# Reading the BadR interface through minibinder substitutions

A lysine on a loop of the transcriptional activatory protein BadR, from Betaproteobacteria, offers a binder both a positive charge and an accessible backbone. Here it forms part of the site for a 65-residue helical minibinder. All structures and binding effects below are computed, not measured.

BadR target: MATQEFVDSYLPYLLARASFTISSEFHAQVEAAGLTVSEWRILASLSGVKQRTVGELAEIVLAKQPTVTKMVLRMETDNLVIRTPCTQDKRQAWVSLTPAGQKLVKPLLKKAQQHEQKVLALLGPAHSTSLKSILQKLIVKA

Starting binder: MPKVNREWLREFLERRGIPYSEREFNMLYDFLMEDSEEGLHTEEEVLDAAADIFGPWFVFLARLQ

Structure prediction before any mutation:
């Protein structure tokens, strides 16, 4: 009983549960597109930028770099991304979307934005703006 | 140290309440077998691999059980 009350109000648990609840509502659309959640996060992270290193992708998607390397290699085989050598660091590779990857991710990004708007509507406009600002402060604190 | 096979891996995920698609399951299994030809992994190693594919909060929640 006491342990359950603690986790019900413990900030990292609340954040993990909220993230899981919100993202799980969208995961059916990711699966319908033929993607894992990991592949979706990689494609989304590459959208709107020229390229990212495998190390940058690992930090963004919160996964170990060797795992991200394996995922990127499979996605390259599927013609969703292209790897190019990073001349500054041989342990890295640049990763960018192919035209096919851009075509696949663009409608998913639109659906993700629509899903986010539905979630935010439940909170009202004042709380929605405050929530993102508060979360950003938590992410950048040291 | 468990010897990971497909049946064991499904039970492992289901016991912990981790939802998965067949594509996600196959990716996890393939990565575990690529990392060890004999399929020998600790349960912590399997959870760490799953966290990379499904998200780190699955590992946090699973460890609370």
């Amino acid at each position: 009983m006491a342990t359950q009350e603690f986790v019900d109000s413990y900030l990292p648990y609340l954040l993990a549960r909220a993230s899981f609840t919100i993202s799980s509502e969208f995961h059916a659309q990711v699966e319908a597109a033929g993607l894992t959640v990991s592949e979706w996060r990689i494609l989304a992270s590459l959208s709107g930028v020229k390229q990212r290193t495998v190390g940058e992708l690992a930090e963004i998607v919160l996964a170990k770099q060797p795992t991200v390397t394996k995922m990127v290699l499979r996605m390259e085989t599927d013609n969703l991304v292209i790897r190019t050598p990073c001349t500054q660091d041989k342990r890295q590779a640049w990763v960018s979307l192919t035209p096919a990857g851009q075509k696949l991710v663009k409608p998913l990004l639109k659906k993700a934005q629509q899903h986010e708007q539905k979630v935010l509507a439940l909170l009202g406009p004042a709380h929605s703006t405050s929530l993102k600002s508060i979360l950003q402060k938590l992410i950048v604190k040291a | 140290m468990p010897k990971v096979n497909r049946e064991w891996l499904r039970e492992f995920l289901e016991r912990r309440g981790i939802p998965y698609s067949e594509r996600e399951f196959n990716m996890l299994y393939d990565f575990l077998m690529e990392d060890s030809e004999e399929g020998l992994h600790t349960e912590e190693e399997v959870l760490d691999a799953a966290a990379d594919i499904f998200g780190p909060w699955f590992v946090f929640l699973a460890r609370l059980q």

Every substitution is in the binder. Each mutant is compared with the baseline, the best design so far, and its substitutions carry forward only if it becomes the new baseline.

## F31Y and F60L

Problem: What happens with F31Y in helix 2 and F60L in helix 4?

Solution: The pair is predicted to weaken binding. Binder Phe31 originally rests against target Thr67, Lys70, Met71 and Arg74, and Phe60 against target Tyr13 and Ala16. The added hydroxyl or the lost ring could disturb that packing, but the mutant cannot be placed reliably.

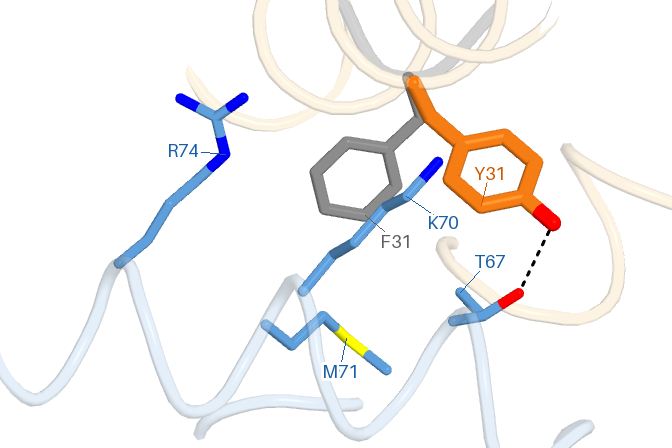
F31Y beside target Thr67, Lys70, Met71 and Arg74, with the old side chain gray, the new orange and the target blue. Here and below, any dashes link polar atoms that lie close in one sampled model; the text goes by what most predictions agree on, which may be fewer bonds.

## M27E and W57E

Problem: How do two added glutamates, M27E and W57E, fare?

Solution: Predicted binding is about unchanged. Binder residue 27 gives up target Glu39 and Met71 but hydrogen-bonds to Thr36 and Ser38. Binder residue 57 exchanges target Phe20 for a hydrogen bond to Ser19. Polar gains may offset lost packing.

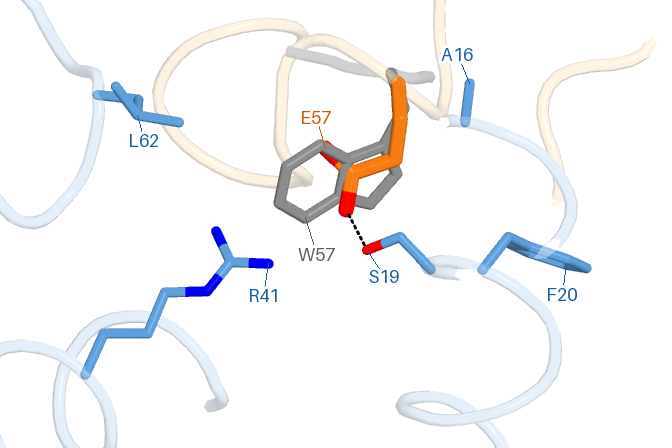
W57E near target Ala16, Ser19 and Phe20.

## R23S and F58I

Problem: What follows from the smaller side chains of R23S and F58I?

Solution: Modelled binding stays roughly level. Binder Arg23's salt bridges to target Glu39 and Asp78 give way to a serine hydrogen bond with target Glu31, which may compensate. Binder Ile58 still meets target Phe20.

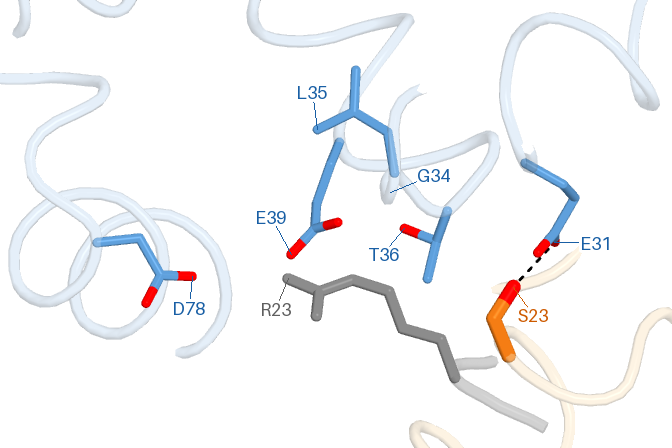
R23S near target Glu31, Glu39 and Asp78.

## D35K and I53M

Problem: What does the charge reversal D35K do alongside I53M?

Solution: It is predicted, with its partner, to weaken binding greatly, and no dependable structure emerges. Binder Asp35 pairs with target Lys70, so a lysine there could be repelled. Binder Ile53 bonds to target Ser38 through its backbone, leaving methionine's effect unclear.

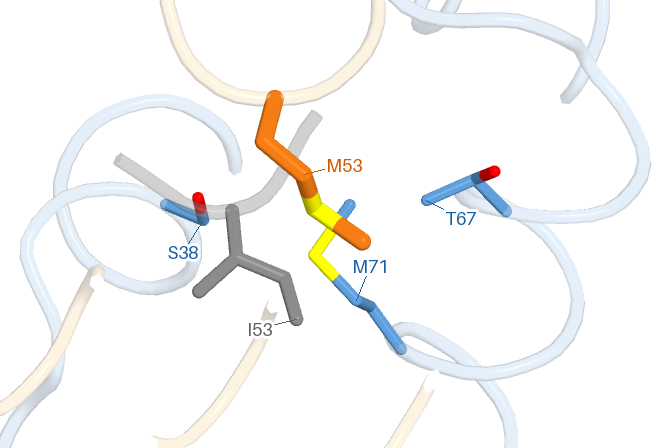
I53M near target Ser38, Thr67 and Met71.

## R23S and F31L

Problem: How does helix 2 respond to R23S with F31L?

Solution: Binding is predicted to weaken, with the binder's position uncertain. Since R23S is tolerated alongside F58I, suspicion falls on removing the Phe31 ring from the target patch around Met71.

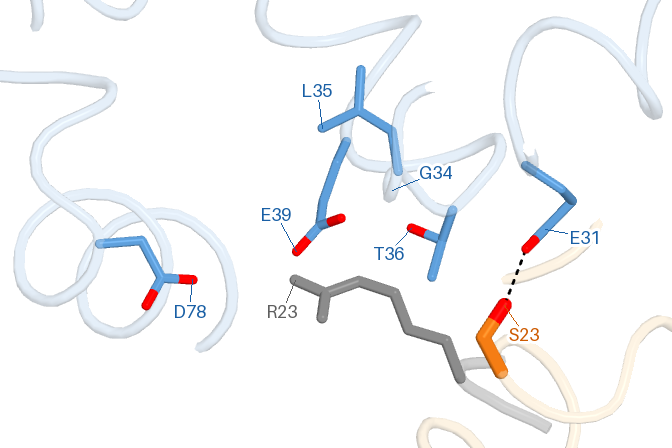
R23S near target Gly34, Leu35, Thr36 and Glu39.

## D52N and P56L

Problem: What comes of D52N in helix 3 and P56L in helix 4?

Solution: Together they are predicted to weaken binding. Binder Asp52 forms a salt bridge with the target's loop lysine, Lys64, and hydrogen-bonds to its backbone and to Thr67. Neutral asparagine cannot keep the bridge, though replacing binder Pro56 beside target Leu62 may also matter. The mutant's contacts are unresolved.

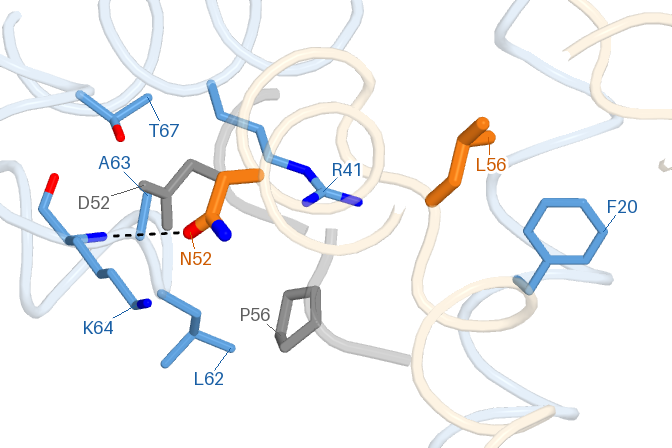
D52N and P56L near target Leu62, Lys64 and Thr67.

## E37P and A49L

Problem: What about E37P in a loop and A49L in helix 3?

Solution: These substitutions are predicted to strengthen binding, and both enter the baseline. Binder Leu49 reaches target Thr67, where alanine makes no lasting contact, plausibly filling a gap. Binder residue 37 stays off the interface, although proline could stiffen its loop.

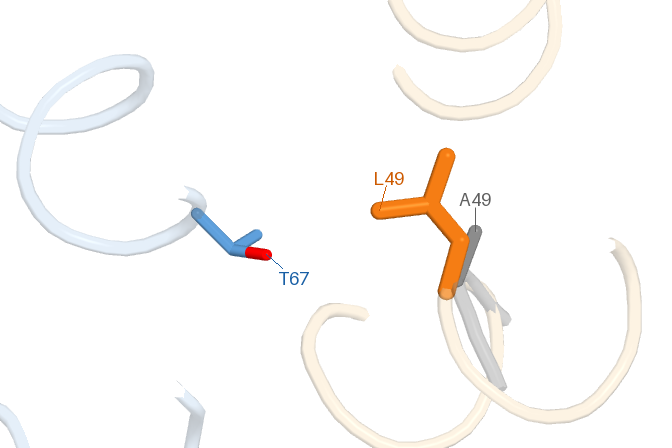
A49L beside target Thr67.

## F31L and D48G

Problem: How does F31L perform with D48G?

Solution: Predicted binding weakens. Binder Leu31 keeps target Lys70 but loses Thr67 and Met71, while Gly48 preserves the backbone hydrogen bond to target Lys64. Lost ring packing is a likely cause, though glycine may also loosen helix 3.

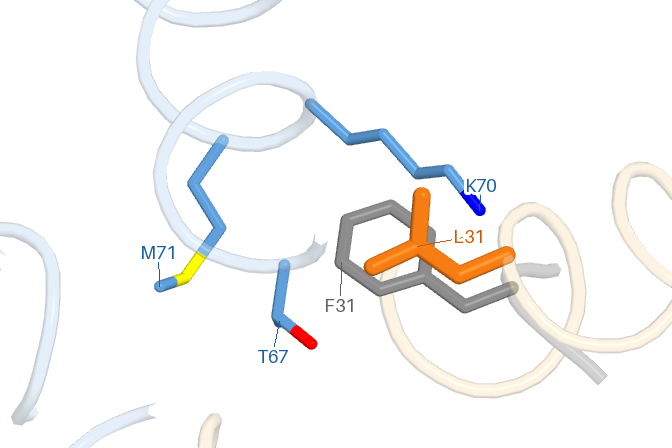
F31L beside target Thr67, Lys70 and Met71.

## E24D and M27E

Problem: What happens when E24D joins M27E in helix 2?

Solution: The combination is predicted to strengthen binding greatly and becomes the baseline. The binder's shorter Asp24 keeps the hydrogen bond to target Val37's backbone and adds packing against that residue. Binder Glu27 trades methionine's contacts with target Glu39 and Met71 for a hydrogen bond to Ser38.

Acidic side chains often suit the start of a helix, as here, where backbone amides lack partners. The binder's helix 3 also gains backbone bonds to target Arg41. Neither substitution can take sole credit.

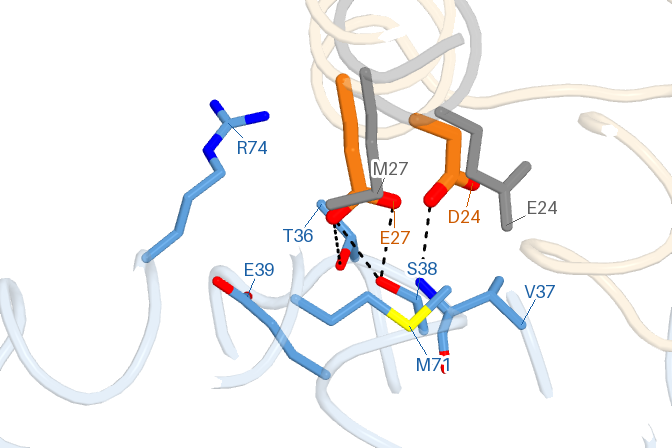
E24D and M27E near target Thr36, Val37 and Ser38.

## E27H and D52Y

Problem: What if rings replace acids, through E27H and D52Y?

Solution: Binding is predicted to weaken sharply, leaving no trustworthy arrangement. The bulkier residues probably cannot reproduce the bonds from binder Glu27 to target Ser38 and from binder Asp52 to target Lys64 and Thr67.

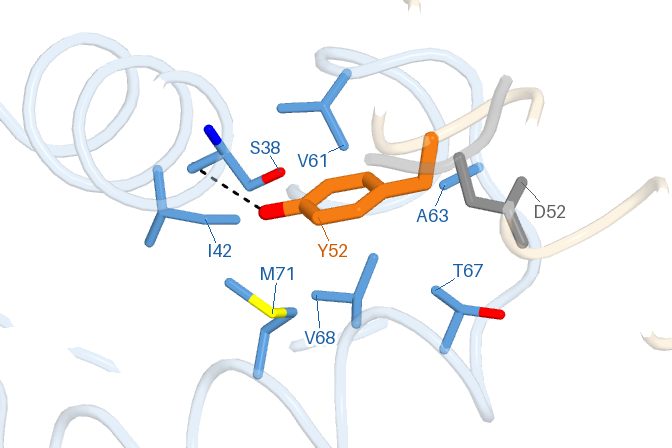
D52Y near target Ser38, Ala63 and Thr67.

## D35Q and F58L

Problem: Where do D35Q and F58L lead?

Solution: They are predicted to weaken binding. Binder Gln35 only grazes target Lys70, losing the salt bridge. Binder Phe58 lies against target Phe20, Ser24 and His27 in this baseline, whereas leucine holds none of them.

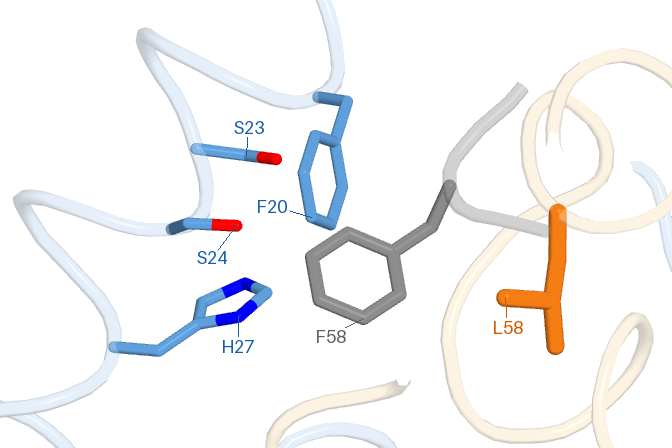
F58L near target Phe20, Ser24 and His27.

## V4T and F58L

Problem: How does F58L fare with the loop substitution V4T?

Solution: This pair is also predicted to weaken binding. Binder residue 4 has no steady target contact in either form, and Leu58 again disengages, suggesting that the missing ring is responsible.

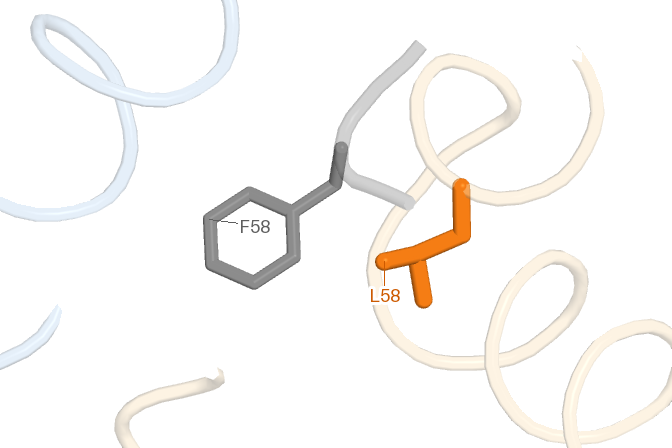
F58L, with the old binder overlaid on the new pose and no target residue close enough to draw.

## F54H and L61Y

Problem: What do the polar rings of F54H and L61Y bring?

Solution: Modelled binding weakens substantially. Binder residue 54 leaves target Val37 and merely brushes Arg41, while Tyr61 keeps target Arg17 and adds Tyr13. Elsewhere, binder Glu27 approaches the like-charged target Glu39, and Phe58 loses target Ser24 and His27. These costs may outweigh the added contact.

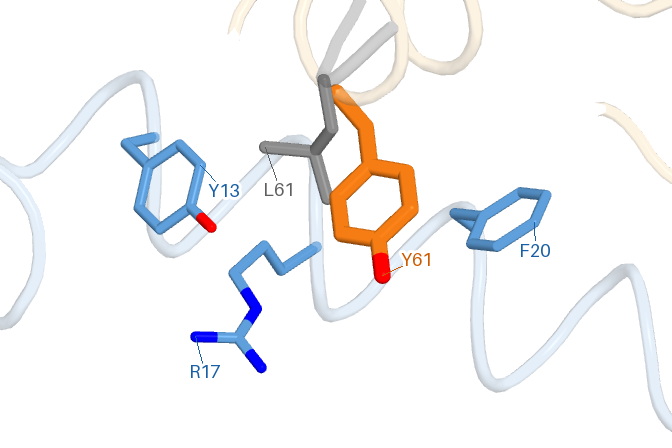
L61Y near target Tyr13, Arg17 and Phe20.

## W57A and F58P

Problem: How does helix 4 take W57A and F58P?

Solution: Binding is predicted to strengthen, making this the new baseline. Binder Ala57 keeps target Ala16 and adds Phe20, while Pro58 retains only Phe20. Binder Phe60 gains target Pro12, and Leu61 gains target Phe20. Smaller side chains may let the helix settle better, and proline is often comfortable in a helix's first turn.

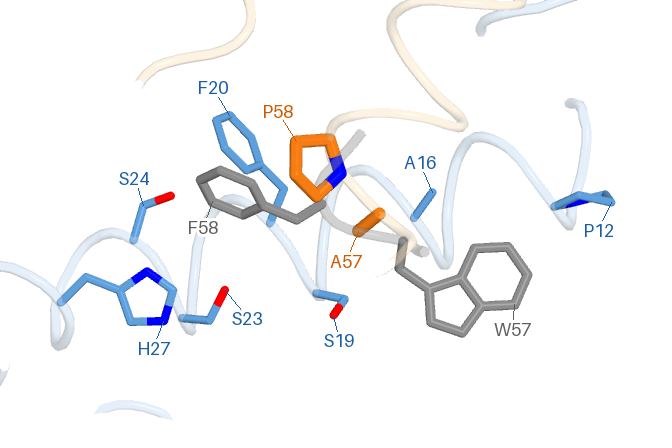
W57A and F58P near target Pro12, Ala16 and Phe20.

## A51E and D52N

Problem: What if A51E and D52N shift a negative charge by one position?

Solution: The shift is predicted to weaken binding. Binder Asn52 keeps the bond to target Lys64's backbone but loses the salt bridge and the hydrogen bonds to Thr67 and Arg41. Binder Glu51 finds no stable partner, where alanine grazed target Arg41. The charge's exact position seems to matter.

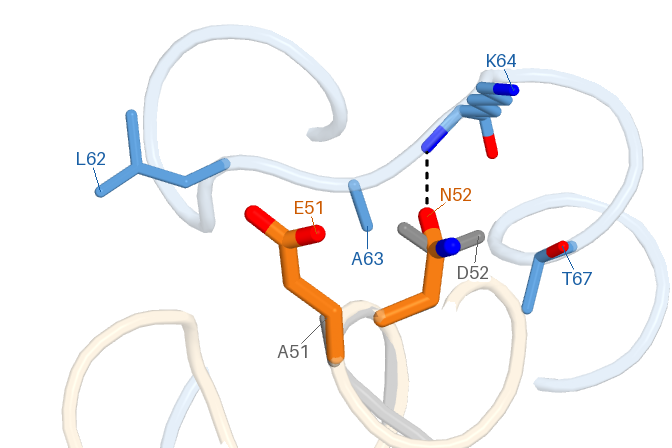
A51E and D52N near target Ala63, Lys64 and Thr67.

## R23S and A57W

Problem: What results from R23S with the reversion A57W?

Solution: Predicted binding weakens greatly. Binder Arg23 lies against target Gly34 and Leu35, but serine scarcely reaches that loop. Binder Trp57 keeps target Ala16 and loses Phe20. Its bulk may unsettle the fit, though the two effects cannot be separated.

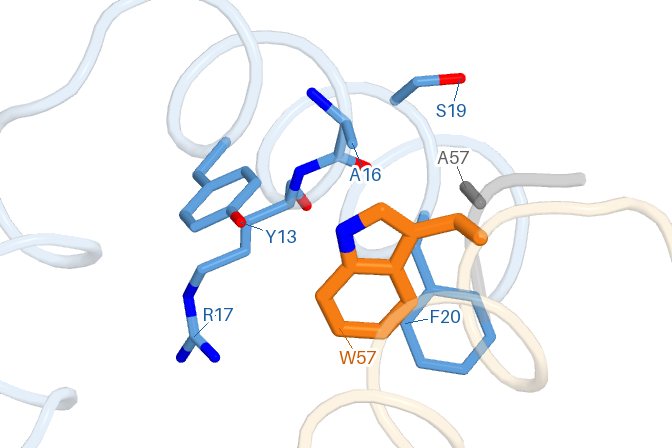
A57W near target Ala16, Ser19 and Phe20.

## E27G and D52P

Problem: What is the effect of E27G and D52P?

Solution: They are predicted to weaken binding severely, and the complex cannot be modelled with confidence. The acids that engage target Ser38 and Lys64 disappear, and glycine and proline may destabilize their helices too.

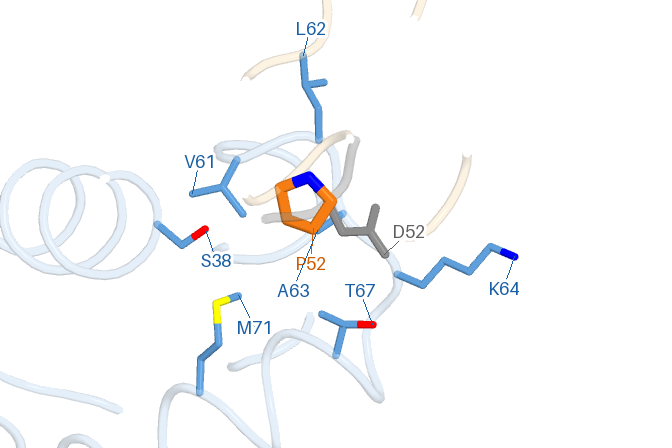
D52P near target Ser38, Lys64 and Thr67.

## What BadR wants from a binder

The best design carries E24D, M27E, E37P, A49L, W57A and F58P. It is predicted to bind far more strongly than the start, with a confidently modelled interface.

Final binder: MPKVNREWLREFLERRGIPYSERDFNELYDFLMEDSPEGLHTEEEVLDLAADIFGPAPVFLARLQ

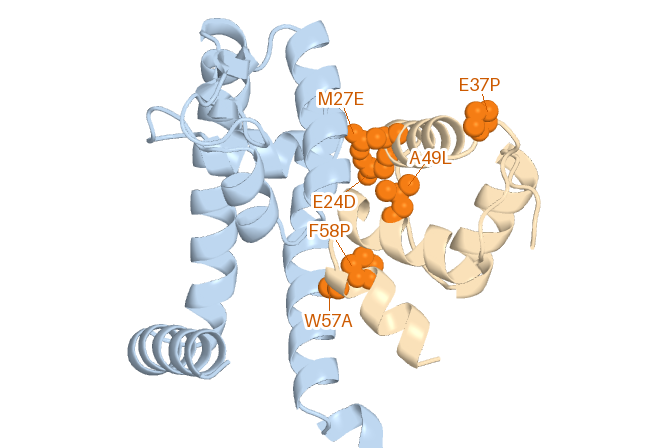
The final complex, with BadR pale blue, the binder pale orange and side chains that differ from the start as orange spheres.

The predictions favor precisely placed binder acids: Asp52 at target Lys64 and Thr67, Asp24 and Glu27 at target Thr36 through Ser38, and Asp35 at target Lys70. They also favor binder Phe31 and Leu49 for packing around target Thr67. Along the target helix bearing Ala16 and Phe20, the preferred arrangement is the binder's compact Ala57 and Pro58 pair, followed by hydrophobic Phe60 and Leu61.

They disfavor removing the charge at binder position 35 or 52, replacing Phe31, putting leucine at 58, and combining F54H with L61Y or R23S with A57W. Because every mutant carries paired substitutions, preferences at single positions remain inferences.